# Interface mutations in a minibinder against the phosphocarrier protein HPr

The binder covered a mostly helical surface of the phosphocarrier protein HPr from Eubacteriales incertae sedis, where a hydrophobic patch lay beside polar and charged side chains. Every structure and binding outcome described here came from computational prediction rather than measurement.

Target sequence: MAEMHTKIKNKTGLHARPASAFTEFCKGYPNEITLLNGEKEINPKSIISILAGGISKGTELKVVVEGEDAGKVCREIAGFLDGLEG

Starting binder, 91 residues: SLRAKKILKKFKKLDKEREKLEKANKKNAKEEVKEESKDAKLLGKNLKDDIRVGLSEAKKDPEAYYIEIEQAIDVFKDFLKEIKKLLKKMQ

Predicted starting complex, target first:
């Protein structure tokens, strides 16, 4: 199990445009992945969960990854989120 | 359930509106609106797939899932409104 914190920096957050790309990115991993927005658990492999998750500029997320290569996967997911534009 | 039927009906209506906007955008041929239409199409497809799975799965708290689905549909609706604004701006 690996955990990382990241802060959403881009103007629109994980809104409509990047949400689909991020969901597809996370679906490419066999690992169980959870995003935590405070107490709210978000499944990044579900577009419904992401859009309902309230992820906007300034949102602090904890990325939790279980399974094999959890540390590498966690870093790659946090990297994707750090690279969001818009 | 009745709530699930209402969710599916609302989503189908919005996806039909997205198709009409896609056709209108094709005639417009502006690059900015083309990219927005592609993003909306991908979002609509991902929502369609996840709504079907989410409504069919046995859930401990189905009301929480219905609320999440309805929130996601509202985001989709708002995105289509923005595309409509872009198309009107160019007329």
């Amino acid at each position: 199990m690996a955990e990382m914190h990241t802060k959403i920096k881009n103007k629109t957050g994980l809104h409509a445009r990047p949400a689909s790309a991020f969901t597809e990115f996370c679906k490419g991993y066999p690992n169980e992945i959870t995003l935590l927005n405070g107490e709210k658990e978000i499944n990044p492999k579900s577009i419904i969960s992401i859009l309902a998750g309230g992820i906007s500029k300034g949102t602090e997320l904890k990325v939790v990854v279980e399974g094999e290569d959890a540390g590498k996967v966690c870093r790659e997911i946090a990297g994707f989120l750090d690279g969001l534009e818009g | 359930s009745l709530r699930a039927k209402k969710i599916l009906k609302k989503f189908k209506k919005l996806d039909k509106e997205r198709e009409k906007l896609e056709k209108a955008n094709k005639k417009n041929a502006k690059e900015e609106v083309k990219e927005e239409s592609k993003d909306a199409k991908l979002l609509g497809k991902n929502l369609k797939d996840d709504i079907r799975v989410g409504l069919s799965e046995a859930k401990k708290d189905p009301e929480a899932y219905y609320i999440e689905i309805e929130q996601a549909i509202d985001v989709f609706k708002d995105f289509l409104k923005e595309i409509k604004k872009l198309l009107k701006k160019m007329q």

Binder helices 2 and 3 met the patch formed by target A16, I47, I48, L51 and A52, while binder E36 and D39 formed salt bridges with target R17. Each candidate was made from the baseline, the best design up to that point. Below, residues belong to the binder unless marked as the target's.

## 1. A72G

For A72G, predicted binding to the target was far lower. A72, in helix 3, had rested against target I48 and L51, and the mutant could not be placed reliably. Glycine removed the contacting methyl group and favors helices poorly, so both packing and helix stability may have suffered.

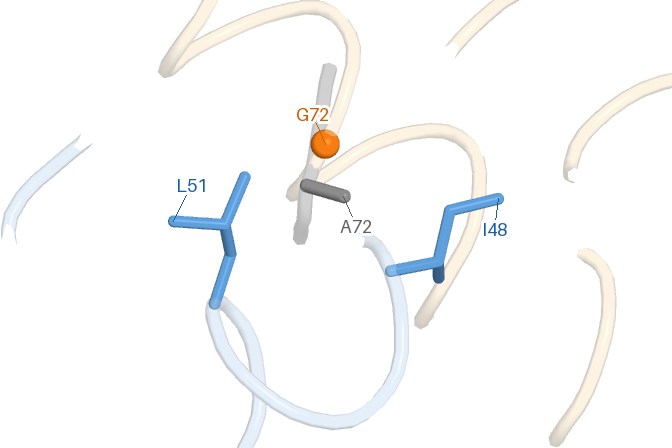
A72G beside target I48 and L51, with the old side chain gray, the new one orange and target residues blue. Throughout, dashed lines are the polar contacts of just the one model drawn; the discussion ignores those that don't recur across predictions.

## 2. L47K

As far as predicted binding went, L47K was strongly detrimental. L47, in helix 2, had touched target I47, whereas the lysine variant had no dependable binding mode. Burying a charge against a hydrocarbon side chain was the likely cost.

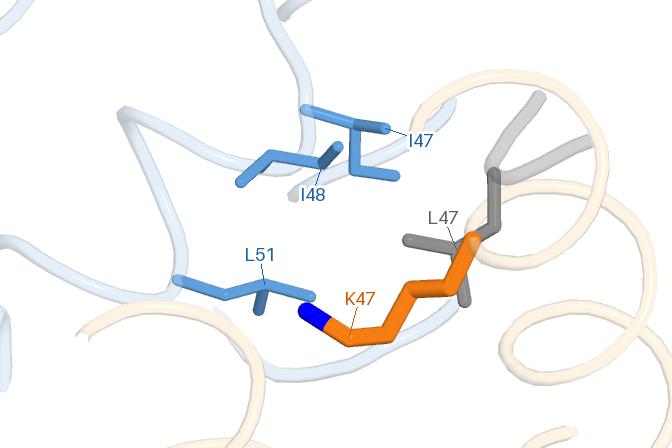
L47K with target I47, I48 and L51.

## 3. L47Y+A72Q

L47Y+A72Q was predicted to be a severe impairment. The original residues had together covered target I47, I48 and L51, and no credible complex emerged without them. Larger, more polar side chains probably suited this patch poorly, although neither mutation was tested alone.

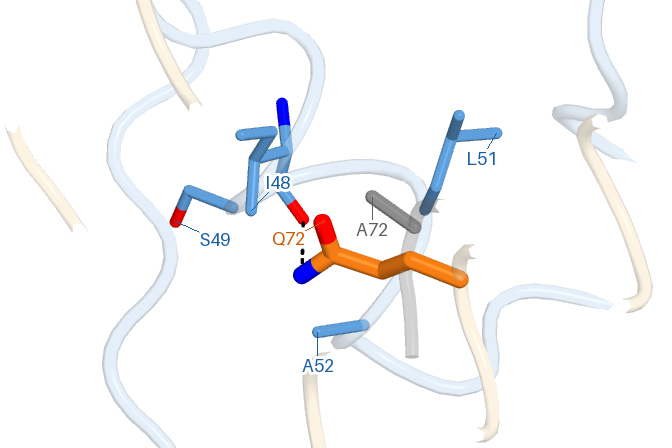
A72Q with target I48, S49, L51 and A52.

## 4. D50P+E68N+A72M

As a consequence of D50P+E68N+A72M, modelled binding worsened greatly. D50 had hydrogen-bonded to the backbone of target I47, E68 had touched target A52, and A72 had met target I48 and L51. The new arrangement was uncertain. Proline could have removed the bond and distorted helix 2, and methionine could have crowded the alanine site.

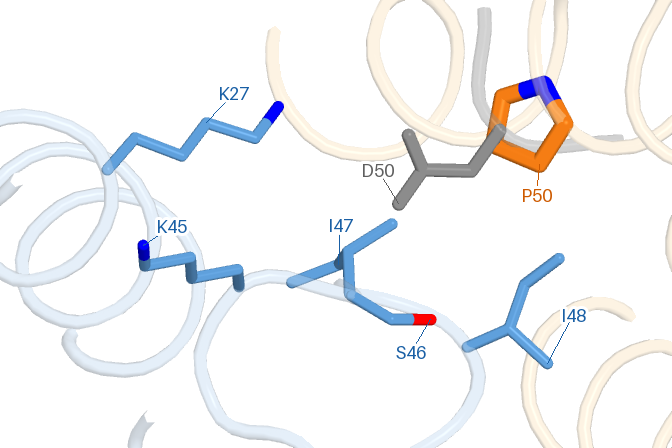
D50P, laid onto the earlier design's pose, with target S46, I47 and I48 among the residues drawn.

## 5. N46L

The predicted interaction of the N46L variant gained strength over the baseline. Asparagine had contacted only target I47, while leucine also reached target S20 and T23 from helix 2. A nonpolar side chain plausibly covered the isoleucine and the threonine methyl group better than an amide could. This candidate became the baseline.

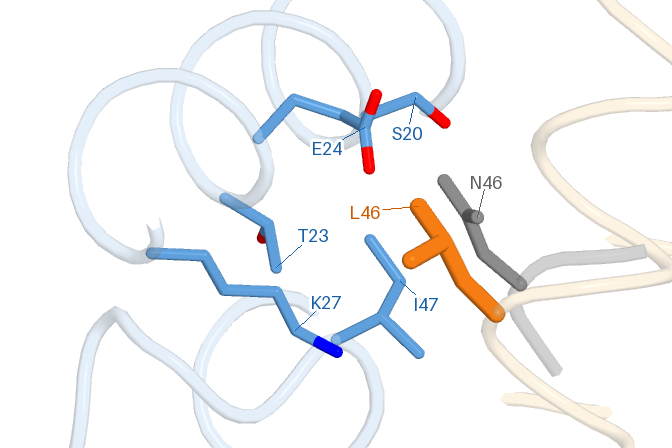
N46L with target S20, T23, E24, K27 and I47.

## 6. L43T+Q71N+F79Y

With L43T+Q71N+F79Y, the modelled complex seemed about as tightly bound. T43 kept the contact with target I47 and added a hydrogen bond to target S20. N71 settled against target A52, which glutamine had only grazed, and Y79 extended from target A16 to R17. However, D50 lost a hydrogen bond that it made to target S46 in the baseline. Gains and losses may have cancelled, and the mutations were not kept.

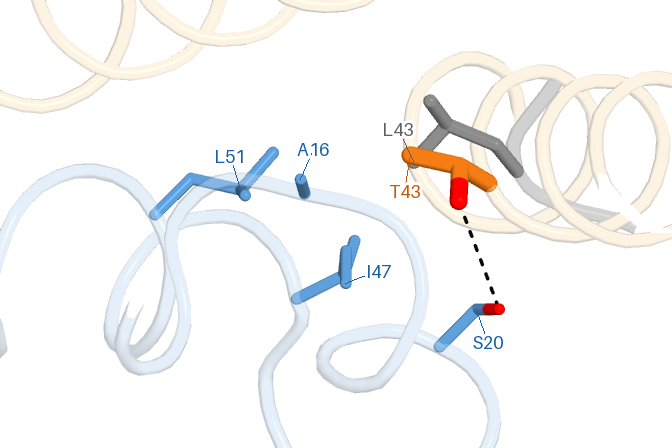
L43T with target A16, S20, I47 and L51.

## 7. L43I+L47K

For L43I+L47K, computed binding was far lower. Both leucines had lain against target I47, and the variant's placement was unresolved. L47K had been damaging alone and could account for this result, leaving the effect of L43I unknown.

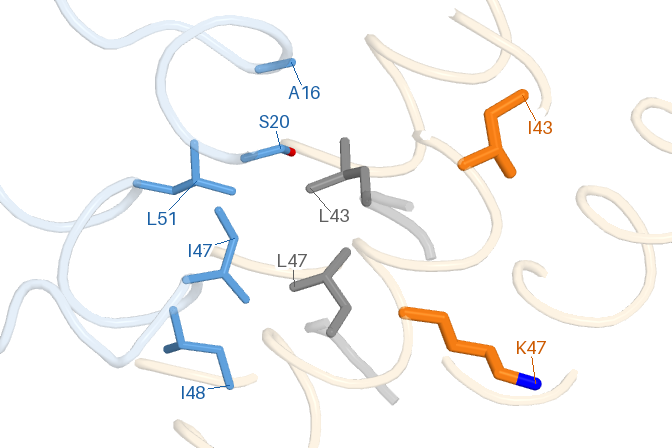
L43I+L47K, laid onto the earlier design's pose, with target A16, S20, I47, I48 and L51.

## 8. E36Q+D50N+E68P

In terms of predicted binding, E36Q+D50N+E68P was highly detrimental. E36 had paired with target R17, E68 had touched target A52, and D50 had hydrogen-bonded to target S46 and the backbone of target I47 and I48. The variant gave no trustworthy structure of the complex. A carboxylate suits the exposed backbone amides at the start of a helix, so neutralizing D50 may have been costly. Removing the E36 charge or placing proline in helix 3 could also have been responsible.

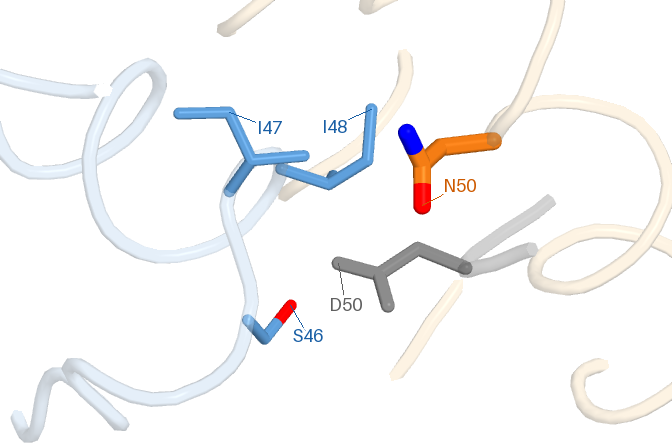
D50N with target S46, I47 and I48.

## 9. F79L

F79L was predicted to make little difference. Phenylalanine had touched target A16, whereas leucine made no lasting target contact, and L46 newly reached target K27. The aromatic ring therefore appeared dispensable, though the baseline retained it.

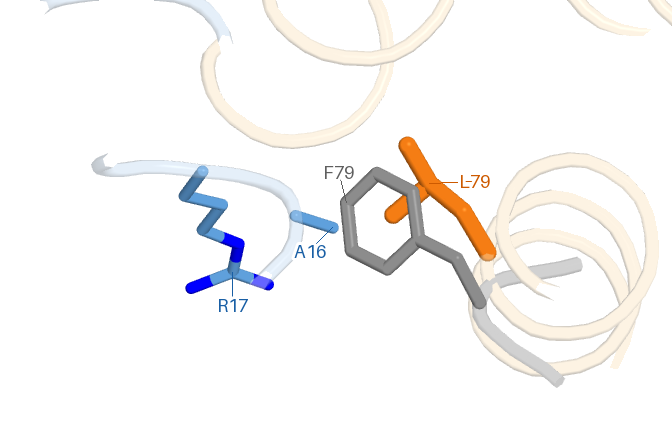
F79L with target A16 and R17.

## 10. I69V+V75Q

Following I69V+V75Q, modelled binding held. The shorter V69 still met target I48. Q75 gave up valine's contact with target A16 but stayed against target L51 and hydrogen-bonded to its backbone, perhaps compensating for the lost packing. Neither mutation was carried forward.

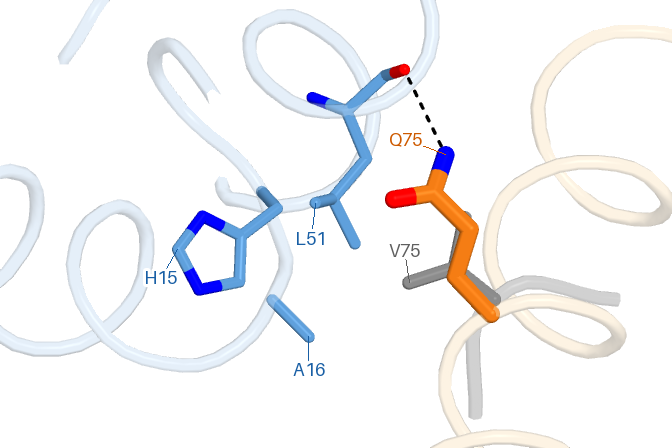
V75Q with target H15, A16 and L51.

## 11. L47Y+E68L+I69T

The predicted interaction of the L47Y+E68L+I69T variant lost much strength against the baseline. Y47 touched target L51 in addition to I47, while L68 and T69 remained on target A52 and I48, respectively. The binder shifted, however, and D50 no longer packed against target I47. The bulky tyrosine may have displaced helix 2, consistent with candidate 3, but its effect was not isolated.

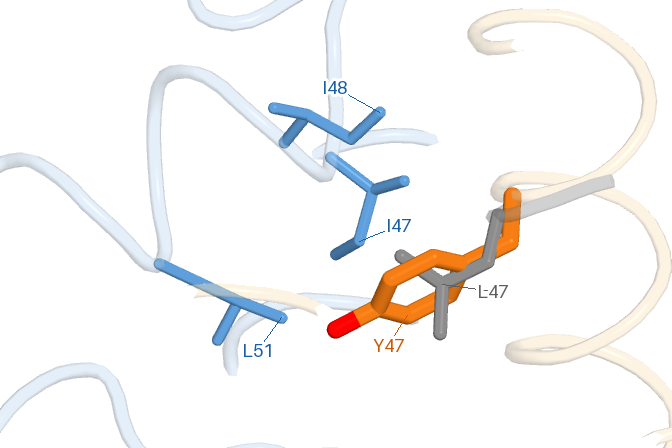
L47Y with target I47, I48 and L51.

## 12. E68L+F79W

With E68L+F79W, the modelled complex seemed more loosely bound. L68 kept the contact with target A52, and W79 reached target R17 as well as A16, but A72 parted from target L51. Either the large indole or the leucine may have disturbed the close fit of helix 3.

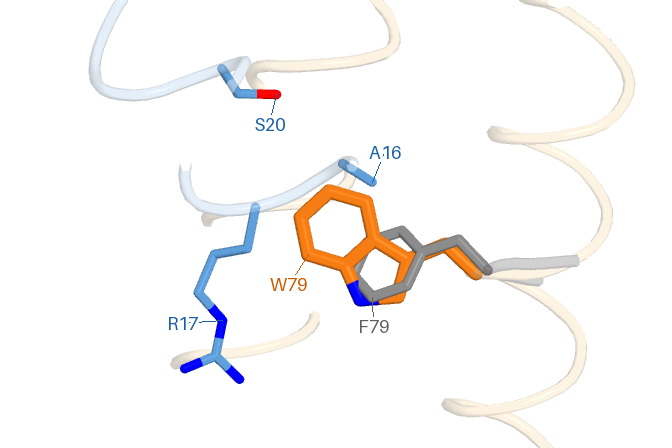
F79W with target A16, R17 and S20.

## 13. A29S+S37L+E68K

For A29S+S37L+E68K, predicted binding was higher. Position 29, in a loop, and position 37, in helix 2, had no persistent target contact before or after. Lysine 68 lay against target A52 as glutamate had, and L46 gained target K27. That gain had also appeared in candidates that did not improve, so the contacts did not explain the result. All three mutations entered the baseline.

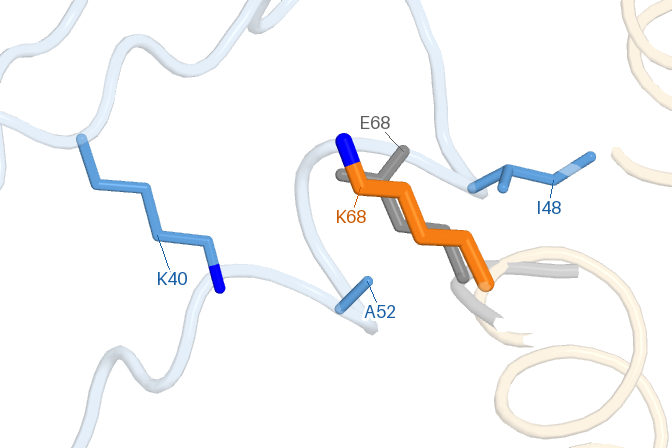
E68K with target K40, I48 and A52.

## 14. L46R

As far as computed binding went, L46R was strongly detrimental. Leucine had spanned target S20, T23, E24, K27 and I47. Arginine formed a salt bridge with target E24 but left target T23 and K27. In addition, L42 lost target S20 and E24, and D50 lost its hydrogen bond to target S46. The new ion pair apparently could not repay this disruption along helix 2.

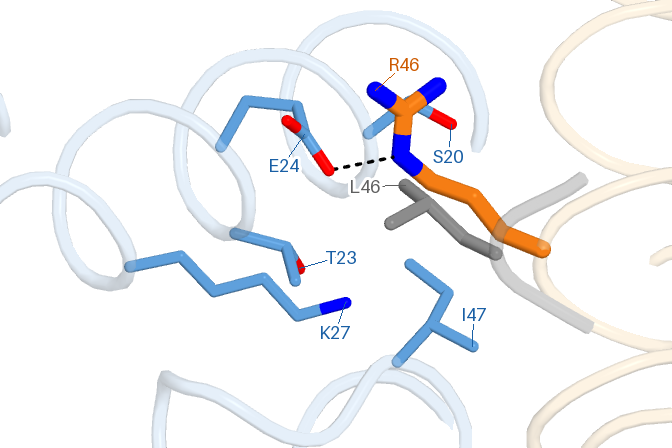
L46R with target S20, T23, E24, K27 and I47.

## 15. L2N+D39S

L2N+D39S was a predicted improvement. Position 2, in helix 1, made no stable target contact in either form. S39 stayed against target R17 without aspartate's salt bridge, while E36 still paired with that arginine. A second carboxylate may have been unnecessary there, but the contacts did not show why the design improved. Both mutations joined the baseline.

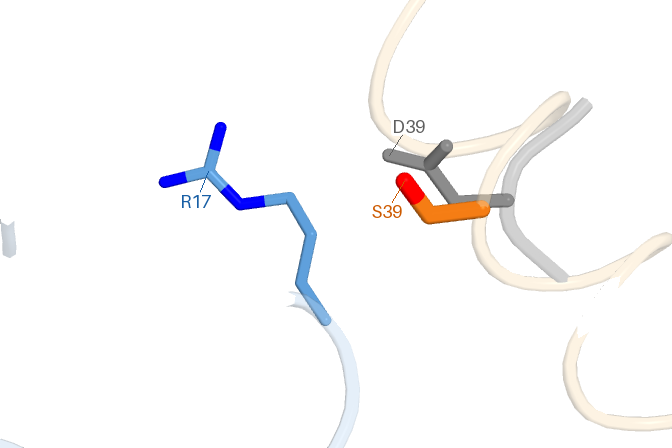
D39S with target R17.

## 16. S39D+S56K

As a consequence of S39D+S56K, modelled binding worsened. D39 restored the salt bridge to target R17, and position 56 in helix 2 had no regular target contact as either residue. Together with candidate 15, this suggested that serine suited position 39 better, although each comparison included a second mutation.

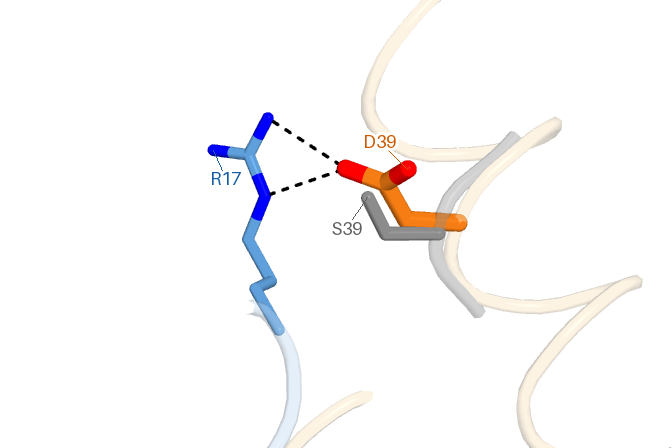
S39D with target R17.

## 17. K45L+E82D

The predicted interaction of the K45L+E82D variant kept roughly the strength of the baseline. Neither position 45 in helix 2 nor position 82 in helix 3 engaged the target consistently before or after, which probably explained the tolerance. The baseline was unchanged.

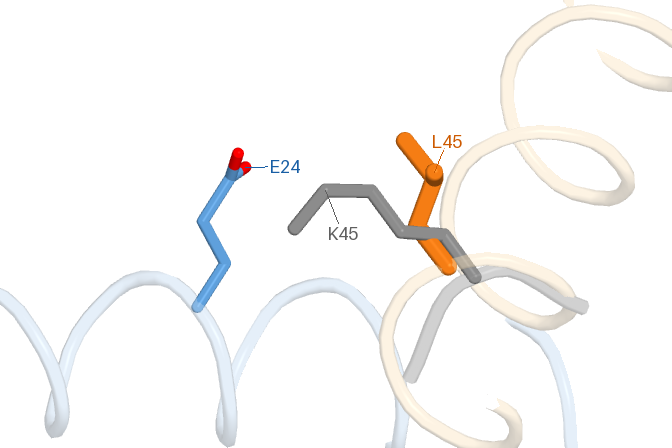
K45L with target E24.

## Final design and interface preferences

Candidate 15 was the best design overall. It carried L2N+A29S+S37L+D39S+N46L+E68K, had a confidently modelled interface, and was predicted to bind far better than the starting binder.

Final sequence: SNRAKKILKKFKKLDKEREKLEKANKKNSKEEVKEELKSAKLLGKLLKDDIRVGLSEAKKDPEAYYIKIEQAIDVFKDFLKEIKKLLKKMQ

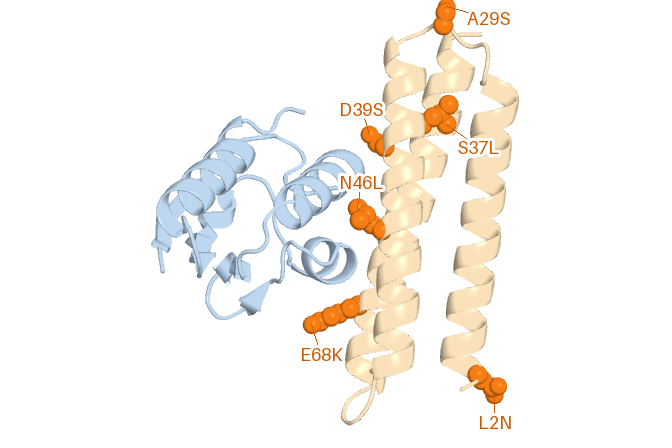
The whole final complex, with the target pale blue, the binder pale orange and side chains that differ from the start as orange spheres.

The predictions favored a close, nonpolar fit around target I47, I48 and L51. Single mutations gave the clearest evidence: leucine over asparagine or arginine at binder position 46, leucine over lysine at 47, and alanine over glycine at 72. Combined mutations gave less direct support for keeping D50 bonded to target S46 and the adjoining backbone, and for E36 with S39 beside target R17. K68 was favored only as part of a group, while positions 43, 69, 71, 75 and 79 tolerated some substitutions.

The predictions argued against charge at 46 or 47 and, less directly, against bulkier residues at 47 or 72 and proline in the contacting helices. Added salt bridges and larger aromatic contacts brought no predicted gain in the candidates that carried them. Wider hydrophobic coverage from position 46, with the neighboring packing and hydrogen bonds intact, was the best-supported improvement.